# Design review of a nanobody against a PadR family regulator

The target was a PadR family transcriptional regulator from Planctomycetota.

Target sequence, possibly a single domain: MYQRGLRDRDACMRNAIVTAKADWIRATLEPVILETIAGGATYGYDIARAIQVASDGRLLAQEGTLYPALHRLEKRGYLRATWKLSPEGRRRKHYALTAAGRRQLETVREEWASFSRAVNQILGTVHVGIVST

Starting nanobody, numbered sequentially along the chain: EVQLQASGGGLVQAGGSLRLSCAASGSGFFIISMAWYRQSPGKERELVAKSVFSPKDYADSVKGRFTISNDAAKNTVDLQMNSLKPEDTAVYYCNALTGYGGSDDGKVNDVWGQGTQVTVSS

Predicted starting complex, target first:
């Protein structure tokens, strides 16, 4: 019944969940993909769904954005893709992190922590009230 | 199908420590998020600690005292509770959002364990 709470009811629902802007999704998608694959997702559709669920719907990685990002990560050596046969007989790309991919994930975690702290310091420090006047 | 089993509760003196463990069983799943909730008599169930892949978040009342950790090799999520207070007395529940990695169907399950009682005496 968790889906029926979307976009209904009262004031908090009037400004219900808004997906992140496409530019922000594009800029952050590669780190998010690495984290999701490290967490155990291996196929493109499962990766996209896990991102959506983990972000409470704020990050929607559609095919036109997701698969180019997976391709770039593979080309850079952060992912290894293997074709595997599904029970239905269809071939699907199975993604896994390489050793380089795991090191990159550690790097991005640290970089994002620093970057987000800096941004929040500017945005969050507005509540300090020193502007006063 | 994924099932969660919570354990590690018990009676402990104020200032003491307990470690709760939540074991996940099933095949072909991966964990998107793990969380611990608690419910005291007469109160609503409240979030205590949450882990979404790597980042961890805590209720203000437990920050610095509780630590959530995952062990993917053992399929467990633990809650280390230190400096326990009588107000931490509650039934503790583990929760997981899981995906299934074998079929690429995008299915996500919201799974709850049975509660484990934690009682902190003065």
């Amino acid at each position: 019944m968790y889906q029926r709470g979307l976009r209904d009811r009262d004031a908090c629902m009037r400004n219900a969940i808004v997906t992140a802007k496409a530019d922000w999704i594009r800029a952050t998608l590669e780190p998010v993909i690495l984290e999701t694959i490290a967490g155990g997702a291996t196929y493109g559709y499962d990766i996209a769904r896990a991102i959506q669920v983990a972000s409470d719907g704020r990050l929607l990685a559609q095919e036109g954005t997701l698969y180019p990002a997976l391709h770039r990560l593979e080309k850079r050596g952060y992912l290894r893709a293997t074709w595997k046969l599904s029970p239905e007989g269809r071939r699907r790309k199975h993604y896994a992190l390489t050793a380089a991919g795991r090191r990159q994930l550690e790097t991005v975690r640290e970089e994002w922590a620093s970057f987000s702290r800096a941004v929040n310091q500017i945005l969050g420090t507005v509540h300090v009230g020193i502007v006063s006047t | 199908e994924v099932q969660l089993q919570a354990s590690g509760g018990g009676l402990v003196q104020a200032g003491g420590s307990l470690r709760l463990s939540c074991a996940a069983s099933g095949s072909g799943f991966f964990i998107i998020s793990m969380a611990w909730y608690r419910q005291s008599p007469g109160k609503e169930r409240e979030l205590v600690a949450k882990s979404v892949f790597s980042p961890k978040d805590y209720a203000d009342s437990v920050k610095g005292r509780f630590t959530i950790s995952n062990d993917a090799a053992k399929n467990t999520v633990d809650l280390q509770m230190n400096s326990l207070k009588p107000e931490d007395t509650a039934v503790y529940y583990c929760n997981a959002l899981t995906g299934y990695g074998g079929s690429d169907d995008g299915k996500v399950n919201d799974v709850w364990g049975q509660g484990t009682q934690v009682t902190v005496s003065s």

All structures and effects described here came from computation, not from experiment.

Design 1. D110N removed a negative charge from the binder's CDR3, at a residue with no consistent target contact. Predicted affinity was retained from the baseline, which remained the starting sequence. N110 made no lasting contact either, so the charge probably mattered little here.

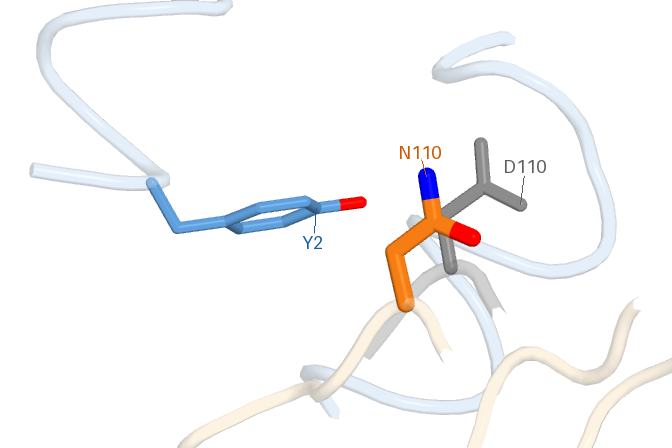
D110N near target Y2, with the old side chain in gray, the new one in orange and the target in blue. Throughout, dashed lines are the polar contacts of just the one model drawn; only those that persist from model to model count as bonds in the text.

Design 2. V108A shortened a CDR3 side chain that rested against target R49 and V53. The computed verdict was greatly reduced binding, and the baseline stood. No reliable pose emerged. Alanine presumably left too little hydrocarbon to cover V53 and the stem of R49.

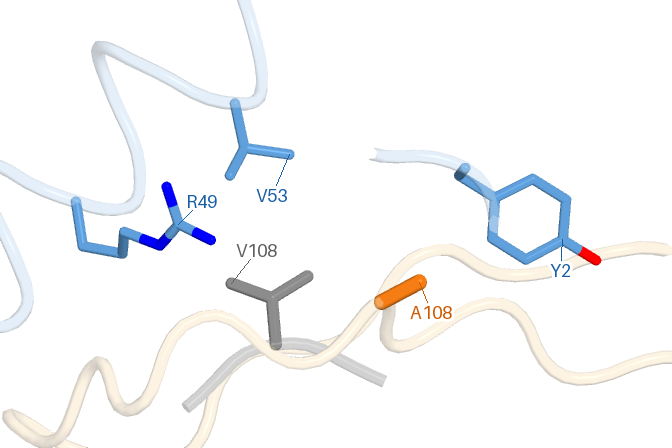
V108A laid onto the earlier design's pose, with target Y2, R49 and V53.

Design 3. V108T exchanged one methyl of the same valine, lying against target R49 and V53, for a hydroxyl. Adding it was expected to make binding much weaker, and V108 stayed. The pose was again uncertain. Since threonine has nearly the shape of valine, the site appeared to need nonpolar character as well as size.

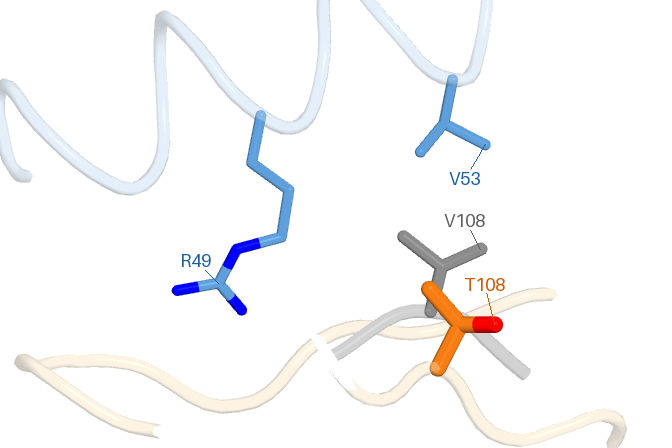
V108T beside target R49 and V53.

Design 4. I32F enlarged a CDR1 residue that sat on target A50, V53 and A54. Compared with the baseline, it was predicted to reduce affinity sharply and was dropped. The binder found no dependable placement, perhaps because a rigid ring could not fit where isoleucine lay against the helix.

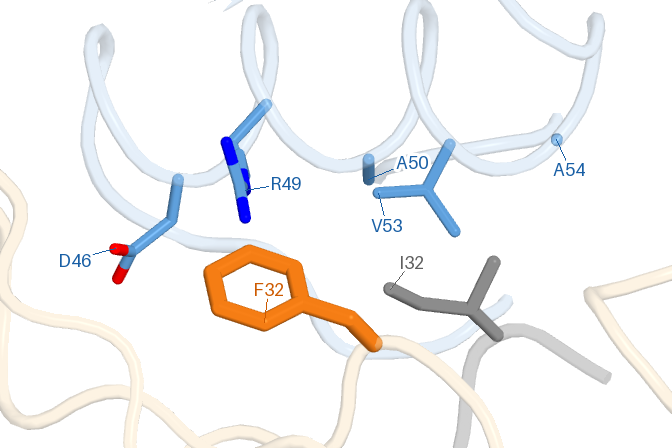
I32F with target D46, R49, A50, V53 and A54.

Design 5. Y100S replaced a CDR3 tyrosine that only grazed target D46. This variant was predicted to bind more avidly than the baseline and took its place. S100 also just brushed D46, so the contacts did not explain the gain. A smaller residue may have let the loop settle more easily.

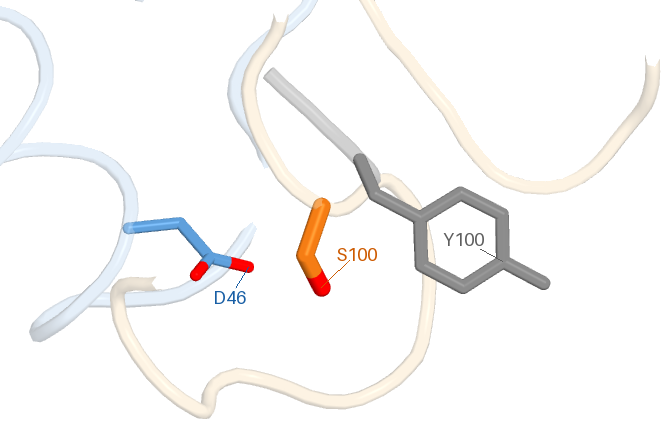
Y100S near target D46.

Design 6. D104S altered a CDR3 residue that lay against target Y43, Y45 and R92. Its side chain hydrogen-bonded to the backbone of Y45 and D46, despite the like charge on D46, and its own backbone also bonded to D46. With D104S in place, predicted binding fell, and D104 was kept. Serine touched Y43 and hydrogen-bonded to R92, but the pose moved, and backbone bonds from binder D105 to target D46 and binder G106 to target R49 disappeared. The aspartate probably anchored the loop at the start of the helix, where exposed backbone NH groups suit a carboxylate.

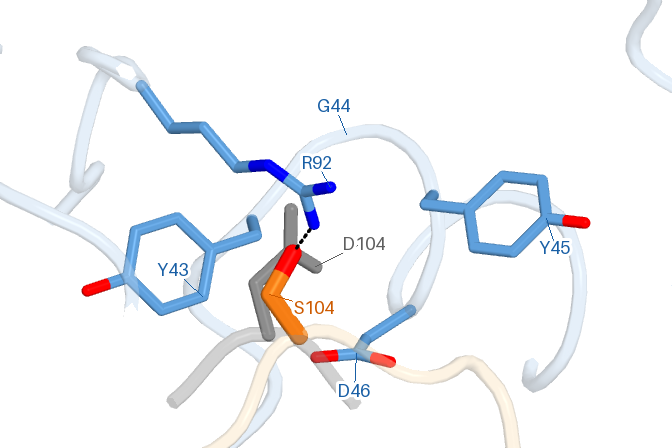
D104S with target Y43, G44, Y45, D46 and R92.

Design 7. F30Q put a polar amide in place of a CDR1 ring that covered target G40, A41, D46 and A50. Modelled affinity was greatly diminished versus the baseline, which was unchanged. No trustworthy pose was found. Glycine and alanine leave a shallow, open surface that a flat ring likely covered better than a flexible polar chain.

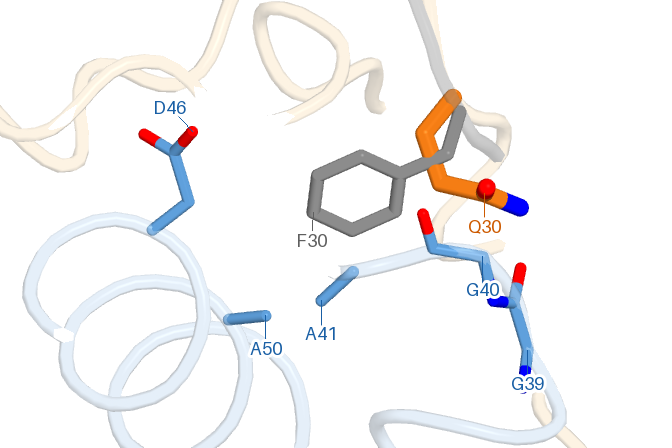
F30Q laid onto the earlier design's pose, with target G39, G40, A41, D46 and A50.

Design 8. G102I added a branched side chain to a CDR3 glycine whose backbone hydrogen-bonded to target R92. The predicted verdict was essentially unchanged binding, so the replacement was not adopted. I102 lacked that bond and only skimmed target Y43, P87 and R92. The position seemed to have room for bulk but little to gain from it.

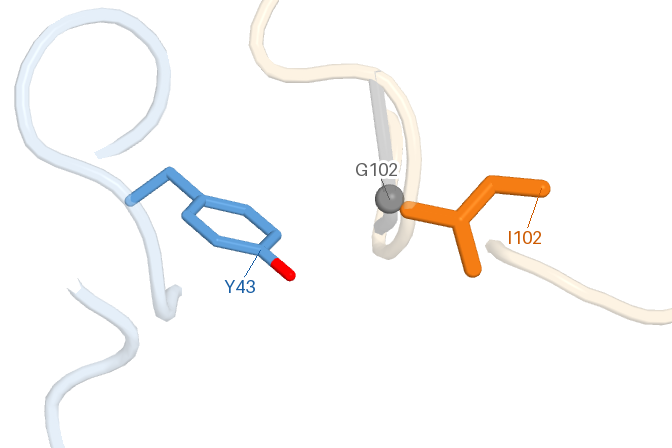
G102I beside target Y43.

Design 9. F53I replaced a CDR2 ring that packed against target T36, G39 and A54. The replacement was expected to make binding far weaker, and the baseline held. I53 touched target E35 and A54 but no longer T36 or G39. Hydrophobicity alone was apparently insufficient without the ring's reach and flat face.

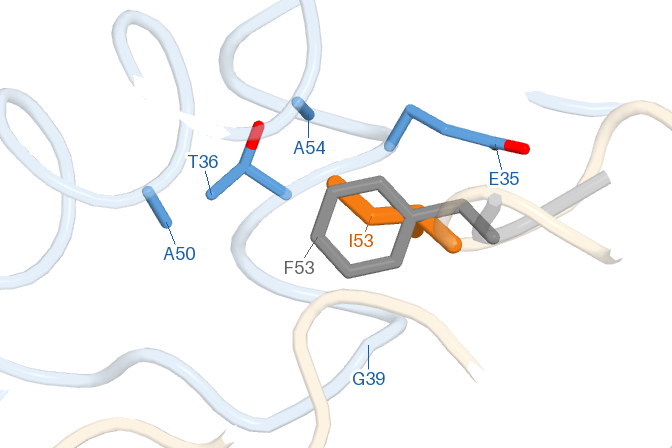
F53I with target E35, T36, G39, A50 and A54.

Design 10. P55S changed a CDR2 proline that had no regular contact with the target. It was predicted to enhance affinity over the baseline and was carried forward with Y100S. S55 made no stable contact either, leaving no direct explanation. Freeing the backbone from proline may have helped position the neighboring binder residues F53 and S54.

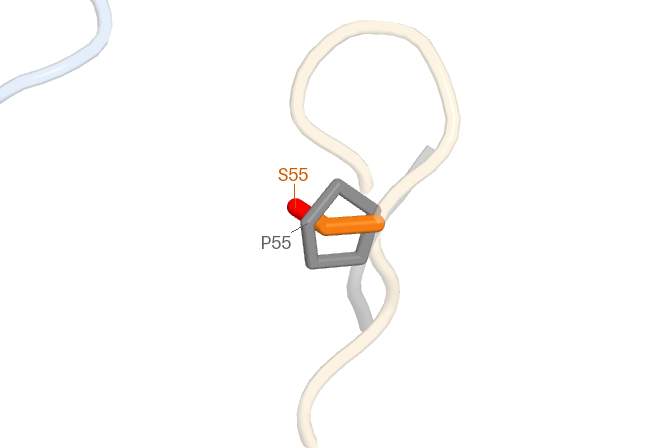
P55S, with no target residue close enough to be drawn.

Design 11. G106S gave a side chain to a CDR3 glycine whose backbone hydrogen-bonded to target D46 and R49. The variant was predicted to bind less avidly than the baseline and was set aside. S106 leaned on target Y45 instead, and the pose shifted. Binder S100 gained a hydrogen bond to target D46, but binder D104 left Y43 and Y45 and approached the like-charged target E88. Even a small side chain seemed to displace the loop's anchor.

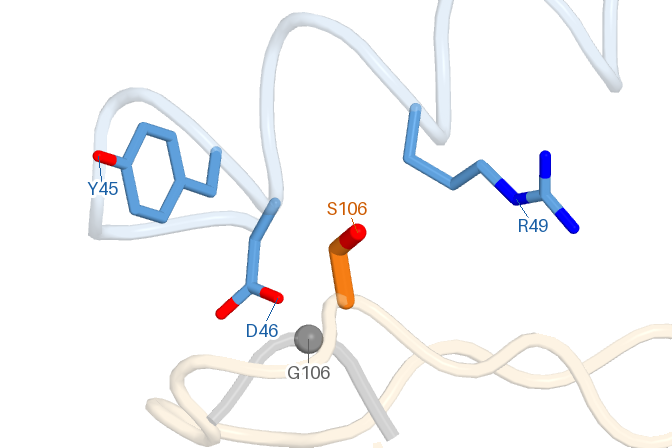
G106S with target Y45, D46 and R49.

Design 12. I32R brought a long, charged side chain to the CDR1 position that contacted target A50, V53 and A54. With it in place, computed binding fell steeply, and I32 remained. The model gave no convincing pose. This small nonpolar patch probably accommodated neither the charge nor, as with phenylalanine, the extra bulk.

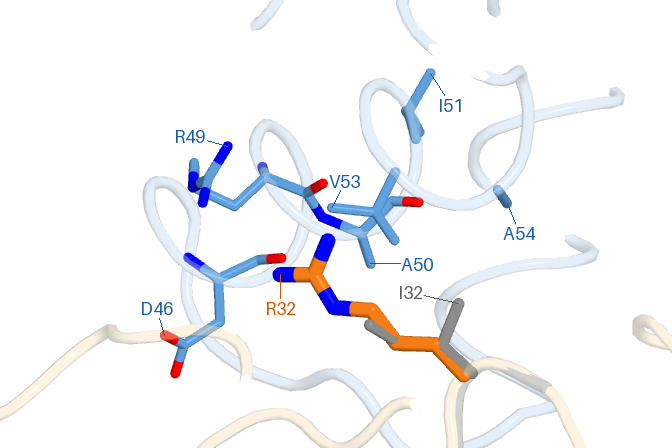
I32R laid onto the earlier design's pose, with target D46, R49, A50, I51, V53 and A54.

Design 13. F30M substituted a flexible nonpolar chain for the ring over target G40, A41, D46 and A50. Predicted affinity was heavily diminished versus the baseline, so F30 was retained. The binder could not be placed with confidence. Together with F30Q, this suggested that the ring's shape mattered beyond its hydrophobicity.

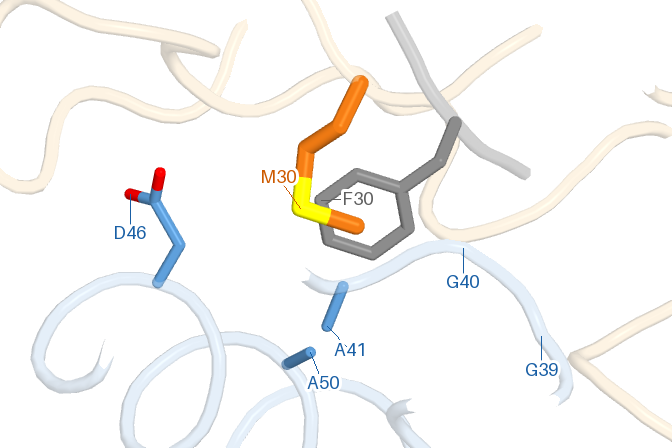
F30M with target G39, G40, A41, D46 and A50.

Design 14. G106T placed a branched residue at the glycine that bonded through its backbone to target D46 and R49. The modelled verdict was strongly reduced binding, and the baseline did not change. T106 kept the R49 bond and pressed on target Y45, but lost the D46 bond. Binder D104 gave up its Y43 contact and hydrogen bonds to Y45 and D46, and again neared target E88. Branching next to the backbone may have aggravated the disturbance seen with serine.

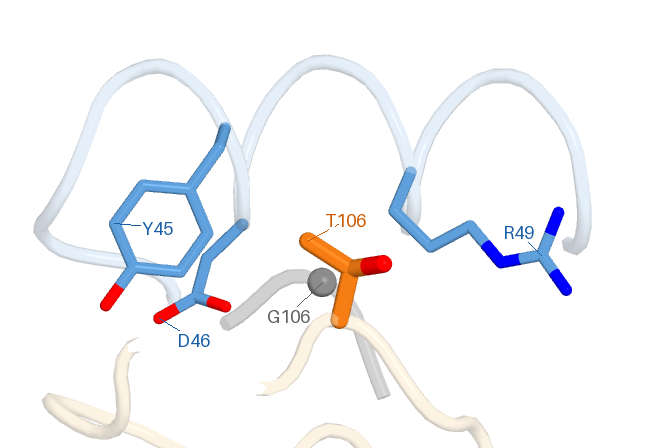
G106T with target Y45, D46 and R49.

Design 15. G106Y put an aromatic ring on that glycine, with its backbone bonds to target D46 and R49. Adding it was expected to make binding considerably weaker, and G106 stayed. In a shifted pose, Y106 lay on target Y45 and D46 and hydrogen-bonded to R92, while the backbone of binder G102 bonded to target D46. These gains evidently did not make up for the lost G106 bonds and for binder D104 again moving from Y43 and Y45 toward E88.

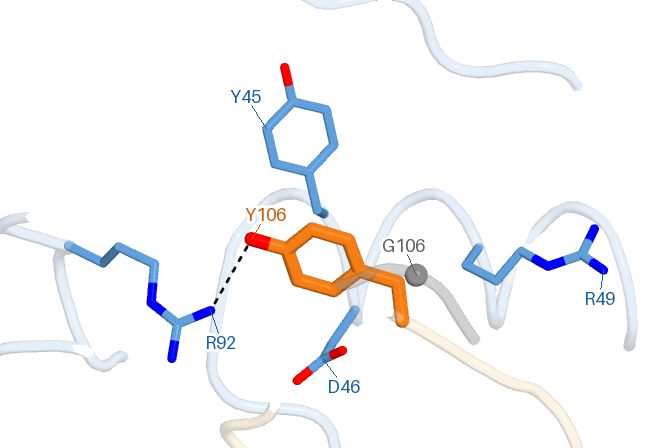
G106Y with target Y45, D46, R49 and R92.

Design 16. T98Y enlarged a CDR3 residue with no persistent target contact. Compared with the baseline, it was predicted to reduce affinity and was not kept. Y98 made no steady contact of its own, yet binder D104 and D105 both lost their backbone bonds to target D46. The ring probably acted indirectly by reshaping the loop.

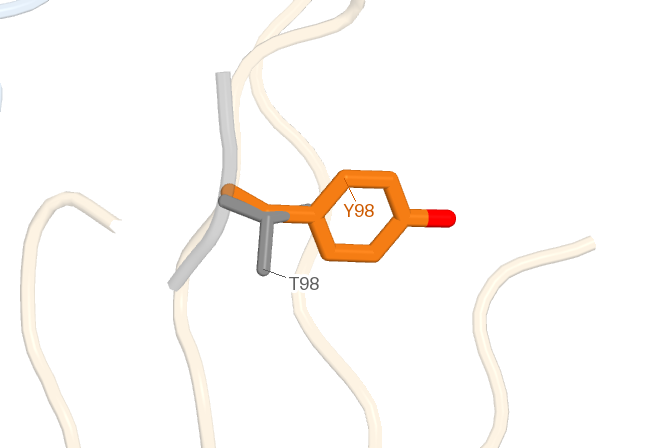
T98Y, with no target residue close enough to be drawn.

Design 17. F53H put a smaller, more polar ring at the CDR2 position touching target T36, G39 and A54. The variant was predicted to bind less avidly than the baseline, which was kept. H53 packed only against target E35. The penalty was milder than for F53I, possibly because a flat ring remained, although neither replacement reached T36 or G39.

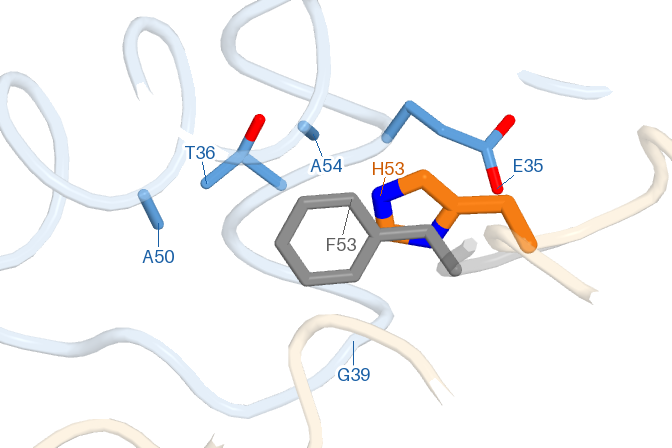
F53H with target E35, T36, G39, A50 and A54.

The best overall was design 10, carrying Y100S/P55S, with a confidently modelled interface and far better predicted binding than the start.

Final sequence: EVQLQASGGGLVQAGGSLRLSCAASGSGFFIISMAWYRQSPGKERELVAKSVFSSKDYADSVKGRFTISNDAAKNTVDLQMNSLKPEDTAVYYCNALTGSGGSDDGKVNDVWGQGTQVTVSS

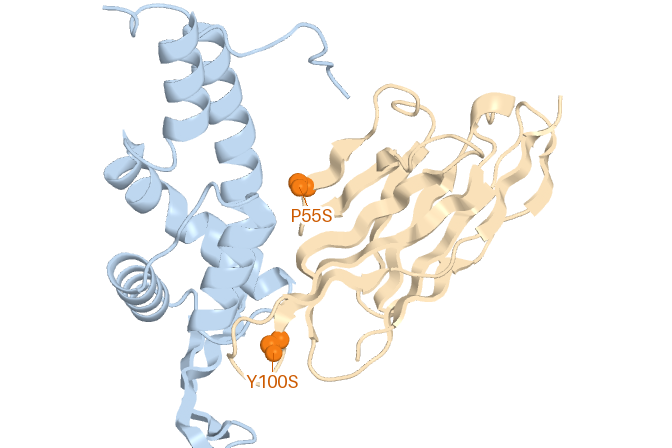
The final complex, with the target in pale blue, the binder in pale orange and the side chains changed by Y100S/P55S as orange spheres.

For this target, the predictions favored close-fitting nonpolar side chains over its small surface residues. Binder F30 covered target G40, A41, D46 and A50, and binder F53 covered T36, G39 and A54, with phenylalanine preferred at both. Compact aliphatic residues suited the helix face, where binder I32 lay on target A50, V53 and A54 and binder V108 on R49 and V53. Binder V52 also touched target A54, and binder S54 hydrogen-bonded to E35 and R109, but neither was varied.

The polar anchor was binder S103 to G106. The predictions favored aspartate at 104, which in the final model bonded to the backbone of target Y45 and D46 and formed a salt bridge with R92. They also favored glycine at 106, with its backbone bonds to target D46 and R49.

Both predicted gains came from serine at binder positions 55 and 100, which had little or no target contact. The models argued against bulk at binder positions 32 and 98, a smaller or more polar residue at 108, giving up either phenylalanine, and adding a side chain at 106.